# Binding a Pedobacter HTH araC/xylS-type domain-containing protein

The target is an HTH araC/xylS-type domain-containing protein from Pedobacter.

Target sequence: MSDYLKPNSCTYISPDLELVKRLQQLIESHFRQNHDHEYYAASLHLTLTRLNRITKYYINKTVYEMLQDRIHDEAKLLLSTTTLSSKQIAFELGICDPSYFGKCFRKLEGITPKIFRKNHQNTTI

Starting minibinder: SEEEEESRRASLRIQKLKYELFKAARKGDKKRVEELQHEIAKAMLETIEPEVHYKVLYKKLKRRVSEEAAELFKEIFEKYKAEAEQ

A model of the two together, with the target as the first chain:
């Protein structure tokens, strides 16, 4: 049965919220070398369907979306703080096809990695 | 440290090999699929959680390729697991 939050107990965290925190830690530890959202559910001993219900409730994102967002955030960090090429960035992020990296980046950010770097080097320099 | 780095390298190898596996499966290249299943099973046993990796790939093979491919992978994984345990 679903639990409701108890009033202002700083020592109580619902089991589901604890699972979200454990998932976030797993993603942080593995996002470069494991892009399979089913791995994360299996590691927590849950079905992907059940884990997605929990993450949607607390974060409004599926496991897949959480993972893709973390990979994308790292791609943006690498573009703005290094001179690595798109191929080198794909390698660092465990992306097996560098052309796929560029396509996915544009889909999420709306601009190419090259343009993103140009815009953010002007901002950070 | 060294153990963690070896497990991370094995995990990255598994990810790249899985990409090639499903690419080969889409082409119908059953020989290449089997070769990759052997490499993947060996890499899984270099990780700290080979059973988690195995379980995920078995289900995905059954769903996306065939029952035959999933059962073949089960046989291959059990072979290498047994060899690792002697």
């Amino acid at each position: 049965m679903s639990d409701y939050l108890k009033p202002n107990s700083c020592t109580y965290i619902s089991p589901d919220l604890e699972l979200v925190k454990r998932l976030q830690q797993l993603i942080e530890s593995h996002f470069r070398q494991n892009h399979d959202h089913e791995y994360y559910a299996a590691s927590l001993h849950l079905t992907l369907t059940r884990l997605n219900r929990i993450t949607k409730y607390y974060i409004n994102k599926t496991v897949y979306e959480m993972l893709q967002d973390r990979i994308h955030d790292e791609a943006k960090l690498l573009l703005s703080t290094t001179t690595l090429s798109s191929k080198q960035i794909a390698f660092e992020l465990g992306i097996c096809d560098p052309s796929y990296f560029g396509k996915c980046f544009r889909k999420l950010e709306g601009i190419t990695p090259k343009i993103f770097r140009k815009n953010h080097q002007n901002t950070t320099i | 440290s060294e153990e963690e780095e070896e497990s991370r390298r094995a995990s990255l190898r598994i990810q790249k090999l899985k990409y090639e596996l499903f690419k080969a499966a889409r082409k119908g290249d059953k020989k290449r699929v089997e070769e990759l299943q052997h490499e993947i099973a060996k890499a899984m046993l270099e990780t700290i959680e080979p059973e988690v990796h195995y379980k995920v790939l078995y289900k995905k093979l059954k769903r996306r390729v065939s029952e035959e491919a999933a059962e073949l992978f089960k046989e291959i994984f059990e072979k290498y697991k047994a060899e690792a345990e002697q």

Every structure here is predicted, and every binding outcome is inferred from those predictions rather than measured.

## Around the target's C96 and Q33

Trial 1 swaps Y to F at position 19, in the binder's first helix, and K to L at position 60, in its third. Y19 rests against the target's C96, and K60 forms a salt bridge with the target's D36. Our model suggests that the pair severely hinders recognition compared with the parent, the best design so far. No reliable complex emerges. Losing the lysine's charge is a plausible cause, though the missing tyrosine hydroxyl may also matter.

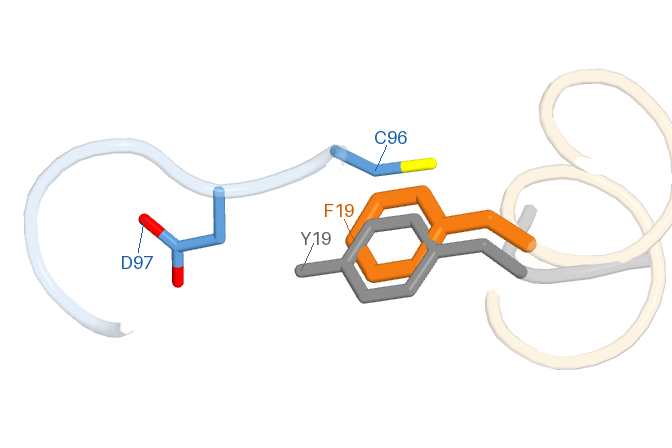
Y to F at position 19 beside the target's C96 and D97, with the old side chain gray, the new one orange and target residues blue, as in all close-ups. Only one of the repeated predictions is pictured each time, with dashes for its possible hydrogen bonds; a bond that most other predictions lack is treated as absent in the text.

Trial 2 swaps S to T at position 11, where the first-helix serine lies against the target's Q33. With threonine, the predicted association seems to deteriorate. The binder's placement becomes uncertain, perhaps because a β-branched side chain suits this helical site poorly.

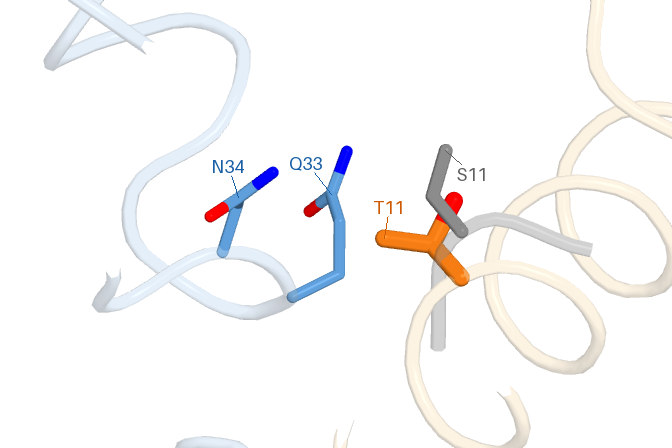
S to T at position 11, with the target's Q33 and N34.

Trial 3 swaps Q to R at position 15 and R to E at position 63. Q15, in the first helix, touches the target's Q33, N34 and H35 and hydrogen-bonds to the backbone of N34, H35 and G94. R63, in the third, pairs with the target's E38. Compared with the parent, these swaps produce much looser predicted binding. No dependable arrangement is found. Arginine may not reproduce the amide's bonding geometry, and glutamate could repel E38.

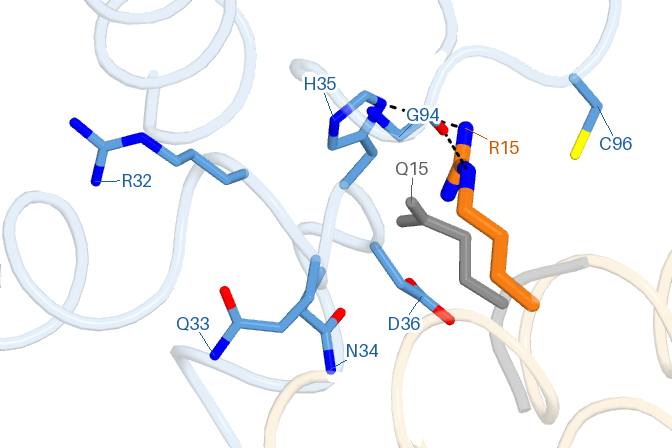
Q to R at position 15, with the target's R32 to D36, G94 and C96.

## Beside the target's Y39 and E38

Trial 4 swaps E to D at position 49, a binder loop residue that only grazes the target's Y39 and S43. Our model suggests that this enhances recognition. D49 lies against Y39 and hydrogen-bonds to it, probably because the shorter side chain holds its carboxylate at a better distance. This design becomes the parent.

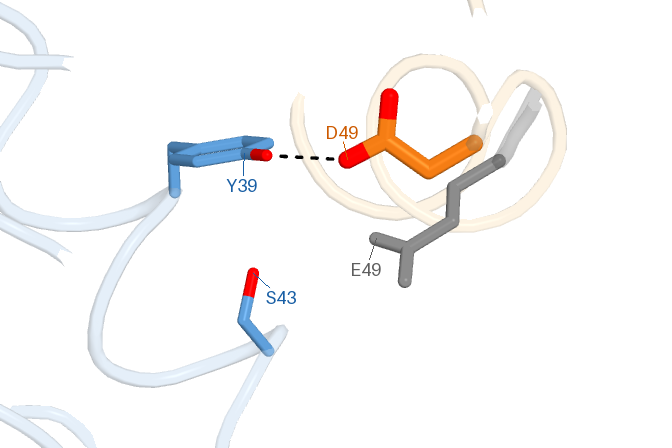
E to D at position 49, with the target's Y39 and S43.

Trial 5 swaps Q to K at position 15 and D to E at position 49. Q15 bonds to the backbone of the target's H35 and G94, and D49 to its Y39. With both swaps, the predicted association seems to deteriorate sharply. The model cannot place the binder with confidence. Since the starting design forms an interface with E49, the lysine is likely responsible for that uncertainty.

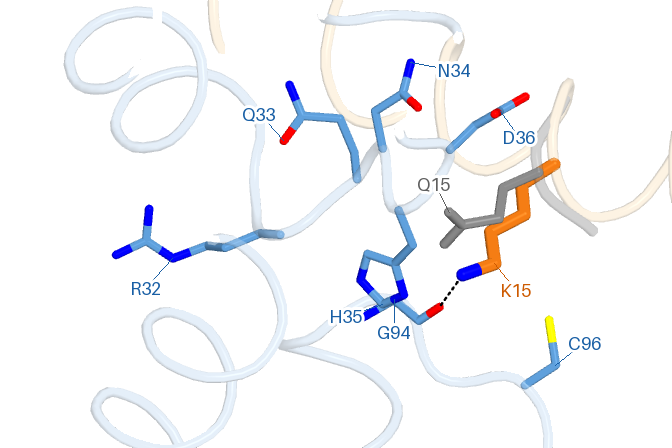
Q to K at position 15, with the target's R32 to D36, G94 and C96.

Trial 6 swaps R to Y at position 63, the salt-bridge partner of the target's E38. Compared with the parent, tyrosine produces looser predicted binding. Y63 makes no lasting contact, suggesting that a neutral ring cannot replace a long, positive side chain opposite this carboxylate.

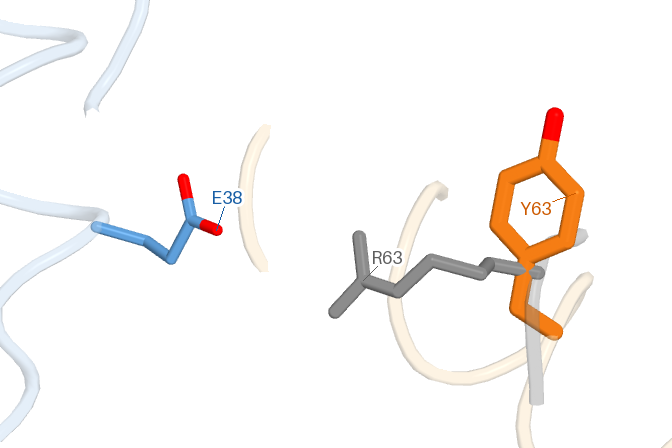
R to Y at position 63, with the target's E38.

## The first helix and its partners

Trial 7 swaps S to Q at position 11 and L to Y at position 12. In the parent, S11 touches the target's Q33 and L12 its G94. Our model suggests that the pair enhances recognition. Q11 keeps the Q33 contact, while Y12 spreads across R32, Q33 and G94 and hydrogen-bonds to the backbone of E92. A broad ring tipped with a hydroxyl seems suited to bridging these two stretches of the target, although neither swap is tested alone. Both are carried forward.

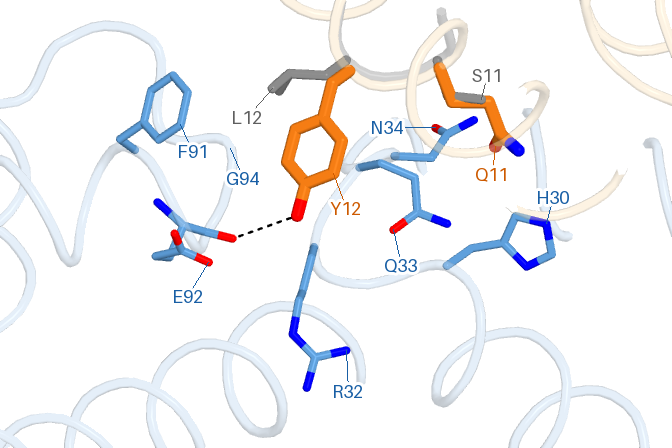
L to Y at position 12 and S to Q at position 11, with target residues including R32, Q33, E92 and G94.

Trial 8 swaps Y to R at position 19, against the target's C96, and R to H at position 63, opposite its E38. With these swaps, the predicted association seems to deteriorate greatly. R19 still touches C96, but H63, shorter and mostly uncharged, loses E38. The binder's Q15 also lets go of H35 and G94. Its Q11 gains a hydrogen bond to the target's H30 and its V52 reaches S43, hinting at a shift that does not repay the losses.

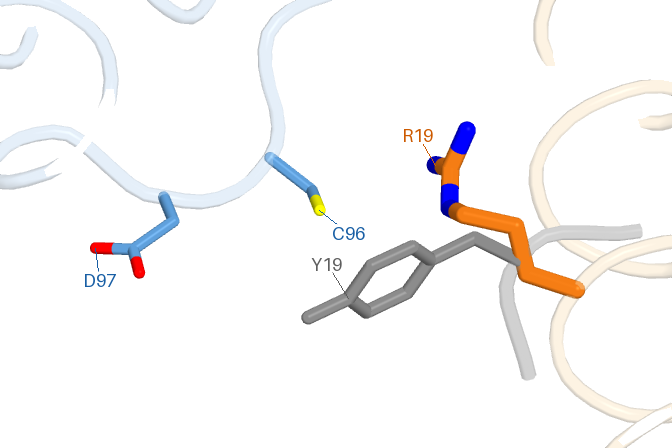
Y to R at position 19, with the target's C96 and D97.

Trial 9 swaps Q to K at position 15 and K to R at position 18. Q15 touches the target's N34 and H35 and bonds to the H35 and G94 backbone, while K18, a helical turn away, pairs with D36. Compared with the parent, the swaps produce far looser predicted binding. R18 preserves the salt bridge, but K15 keeps only the G94 bond, and the contacts with H30 and S43 reappear. The likely weakness is that lysine only donates hydrogen bonds, whereas glutamine can also accept them.

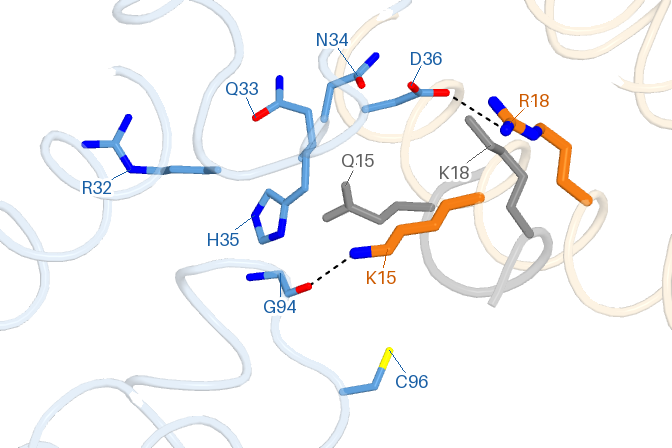
Q to K at position 15 and K to R at position 18, with the target's R32 to D36, G94 and C96.

Trial 10 swaps S to D at position 7, a first-helix site with no persistent target contact, and D to E at position 49, which bonds to the target's Y39. Our model suggests that together they strongly hinder recognition. D7 merely brushes the target's H30, and E49 gives up the Y39 bond. The binder's Q11 again bonds to H30 while Q15 loses H35 and G94. The result fits a preference for aspartate at 49, though D7 may share the blame.

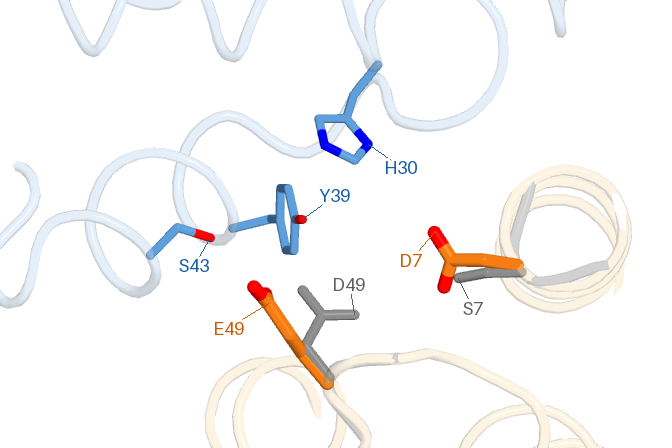
D to E at position 49 and S to D at position 7, with the target's H30, Y39 and S43.

## The target's surface from Q33 to E38

Trial 11 swaps K to M at position 18 and K to E at position 60. Both lysines form salt bridges with the target's D36, and K60 also reaches E38. With these swaps, the predicted association seems to deteriorate drastically. No trustworthy complex results, plausibly because an acidic patch now faces a neutral side chain and a repelling one.

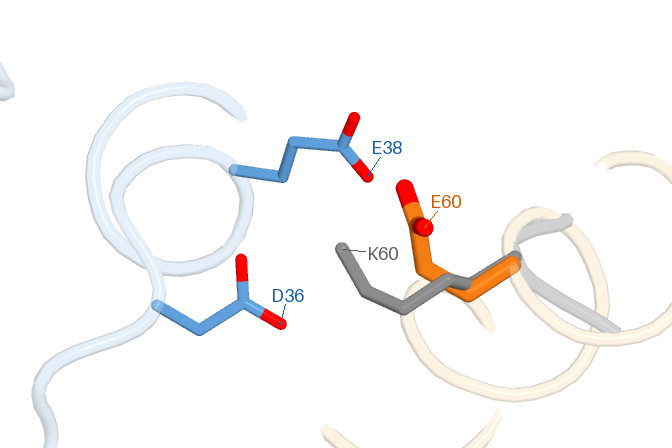
K to E at position 60, laid onto the parent's pose, with the target's D36 and E38.

Trial 12 swaps R to Y at position 8 and V to W at position 56. R8, in the first helix, leans on the target's Q33, and V56, in the third, on E38. Compared with the parent, the two aromatics produce much looser predicted binding. The binder finds no convincing position. Tryptophan may crowd a space that fits valine, but its effect cannot be separated from the loss of arginine.

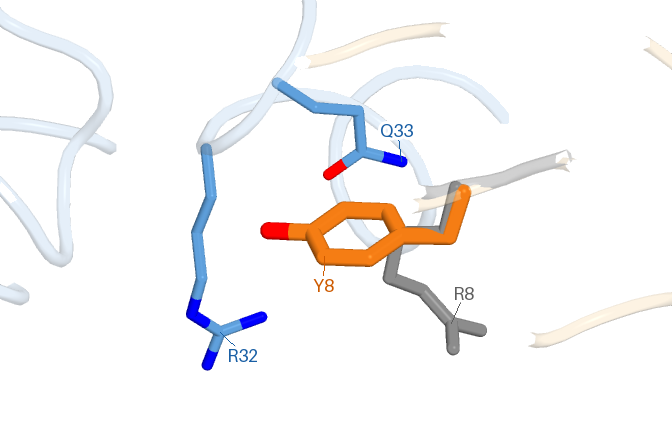
R to Y at position 8, laid onto the parent's pose, with the target's R32 and Q33.

Trial 13 swaps Q to M at position 15, the partner of the target's H35 and G94 backbone, and V to E at position 56, against its E38. Our model suggests that the pair greatly hinders recognition. The arrangement of the complex is again unresolved. Methionine lacks the bonding amide and glutamate brings like charges together, so either could be responsible.

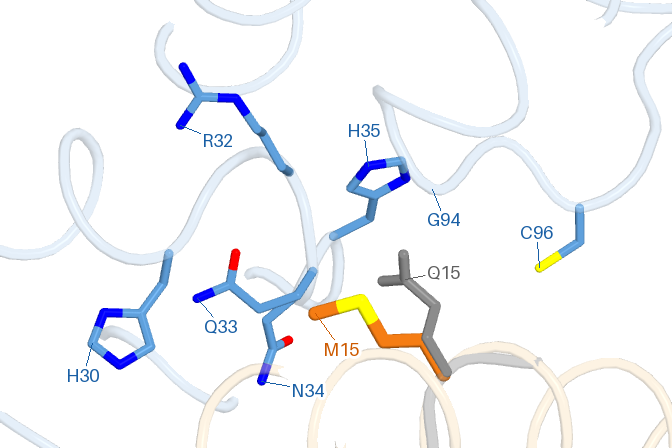
Q to M at position 15, laid onto the parent's pose, with target residues including N34, H35 and G94.

## Along the first and third helices

Trial 14 swaps R to K at position 26, a first-helix residue with no regular target contact. With lysine, the predicted association seems to hold. K26 also stays clear of the target and keeps the same charge, which probably explains the indifference. The parent retains R26.

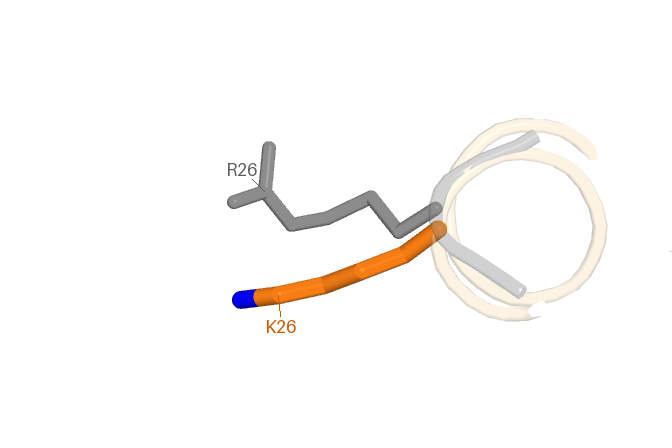
R to K at position 26, with no target residue close enough to be drawn.

Trial 15 swaps K to Y at position 16 and V to I at position 52. K16, in the first helix, skims the target's C96, and V52, in the third, sits against Y39 and A42. Compared with the parent, the swaps produce tighter predicted binding. Y16 and I52 keep the same partners, so the contacts do not explain the gain. Isoleucine may fill its hydrophobic site more fully, but neither swap is isolated. Both pass into the new parent.

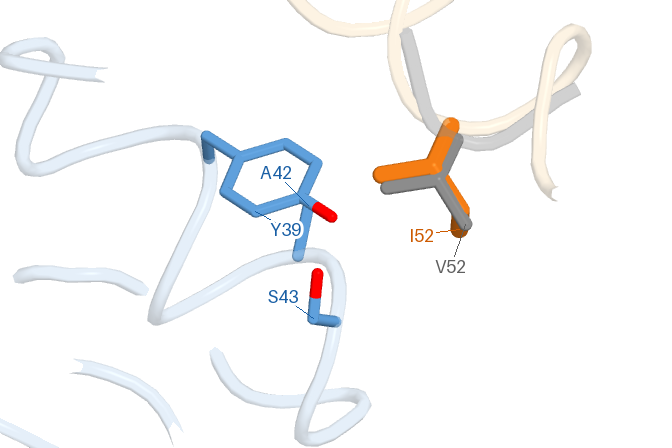
V to I at position 52, with the target's Y39, A42 and S43.

Trial 16 swaps Y to R at position 12 and Y to H at position 19. Y12 covers the target's R32, Q33 and G94 and bonds to the E92 backbone, while Y19 touches C96. Our model suggests that the pair hinders recognition. H19 keeps C96, but R12 trades the tyrosine's contacts for a hydrogen bond to the backbone of F91. The lost ring packing is a likely cost, though H19 may contribute.

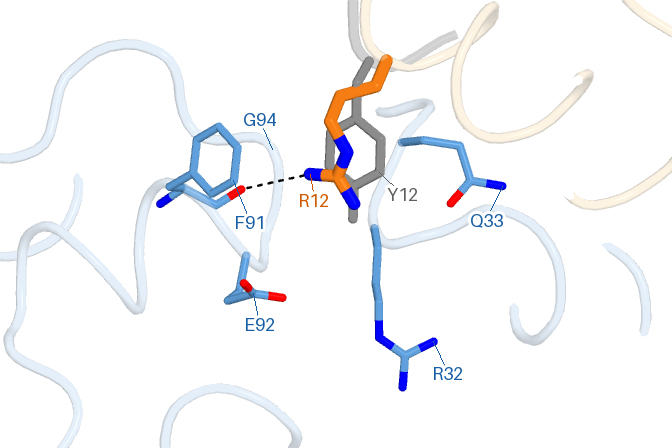
Y to R at position 12, with the target's R32, Q33, F91, E92 and G94.

## The whole interface

The best design is that of trial 15, which differs from the start by Q11, Y12, Y16, D49 and I52. Its interface is modelled with confidence, and it is predicted to bind far better than the start.

Final sequence: SEEEEESRRAQYRIQYLKYELFKAARKGDKKRVEELQHEIAKAMLETIDPEIHYKVLYKKLKRRVSEEAAELFKEIFEKYKAEAEQ

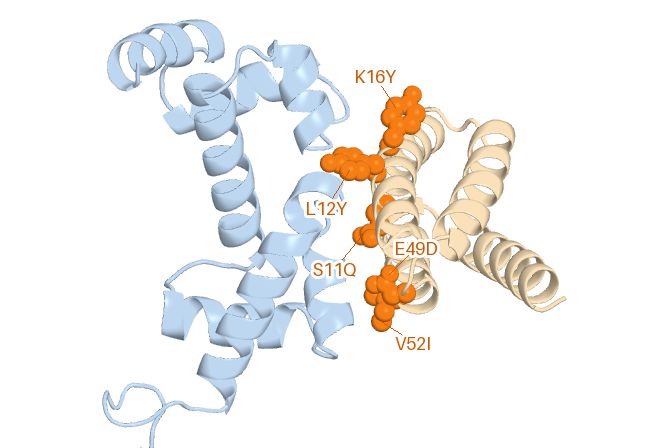
The final complex, with the target pale blue, the binder pale orange and side chains that differ from the start as orange spheres.

The predictions favor a glutamine at binder position 15, bonding to the backbone of the target's R32, H35 and G94. Around it they favor tyrosine at 12 to bridge Q33 and the E92 region, with R8 and Q11 against Q33 and Y19 against C96. Opposite the target's acidic D36 and E38, they favor positive side chains at 18, 60 and 63. Near its Y39, they favor a short aspartate at 49, with I52 and H53 packed alongside and a compact valine at 56 against E38.

They disfavor threonine at 11, tyrosine at 63 and glutamate at 49. Designs that replace Q15 or Y19, remove positive charge facing the acidic patch, or put bulk or negative charge at 56 also fare worse, though that evidence comes largely from paired swaps.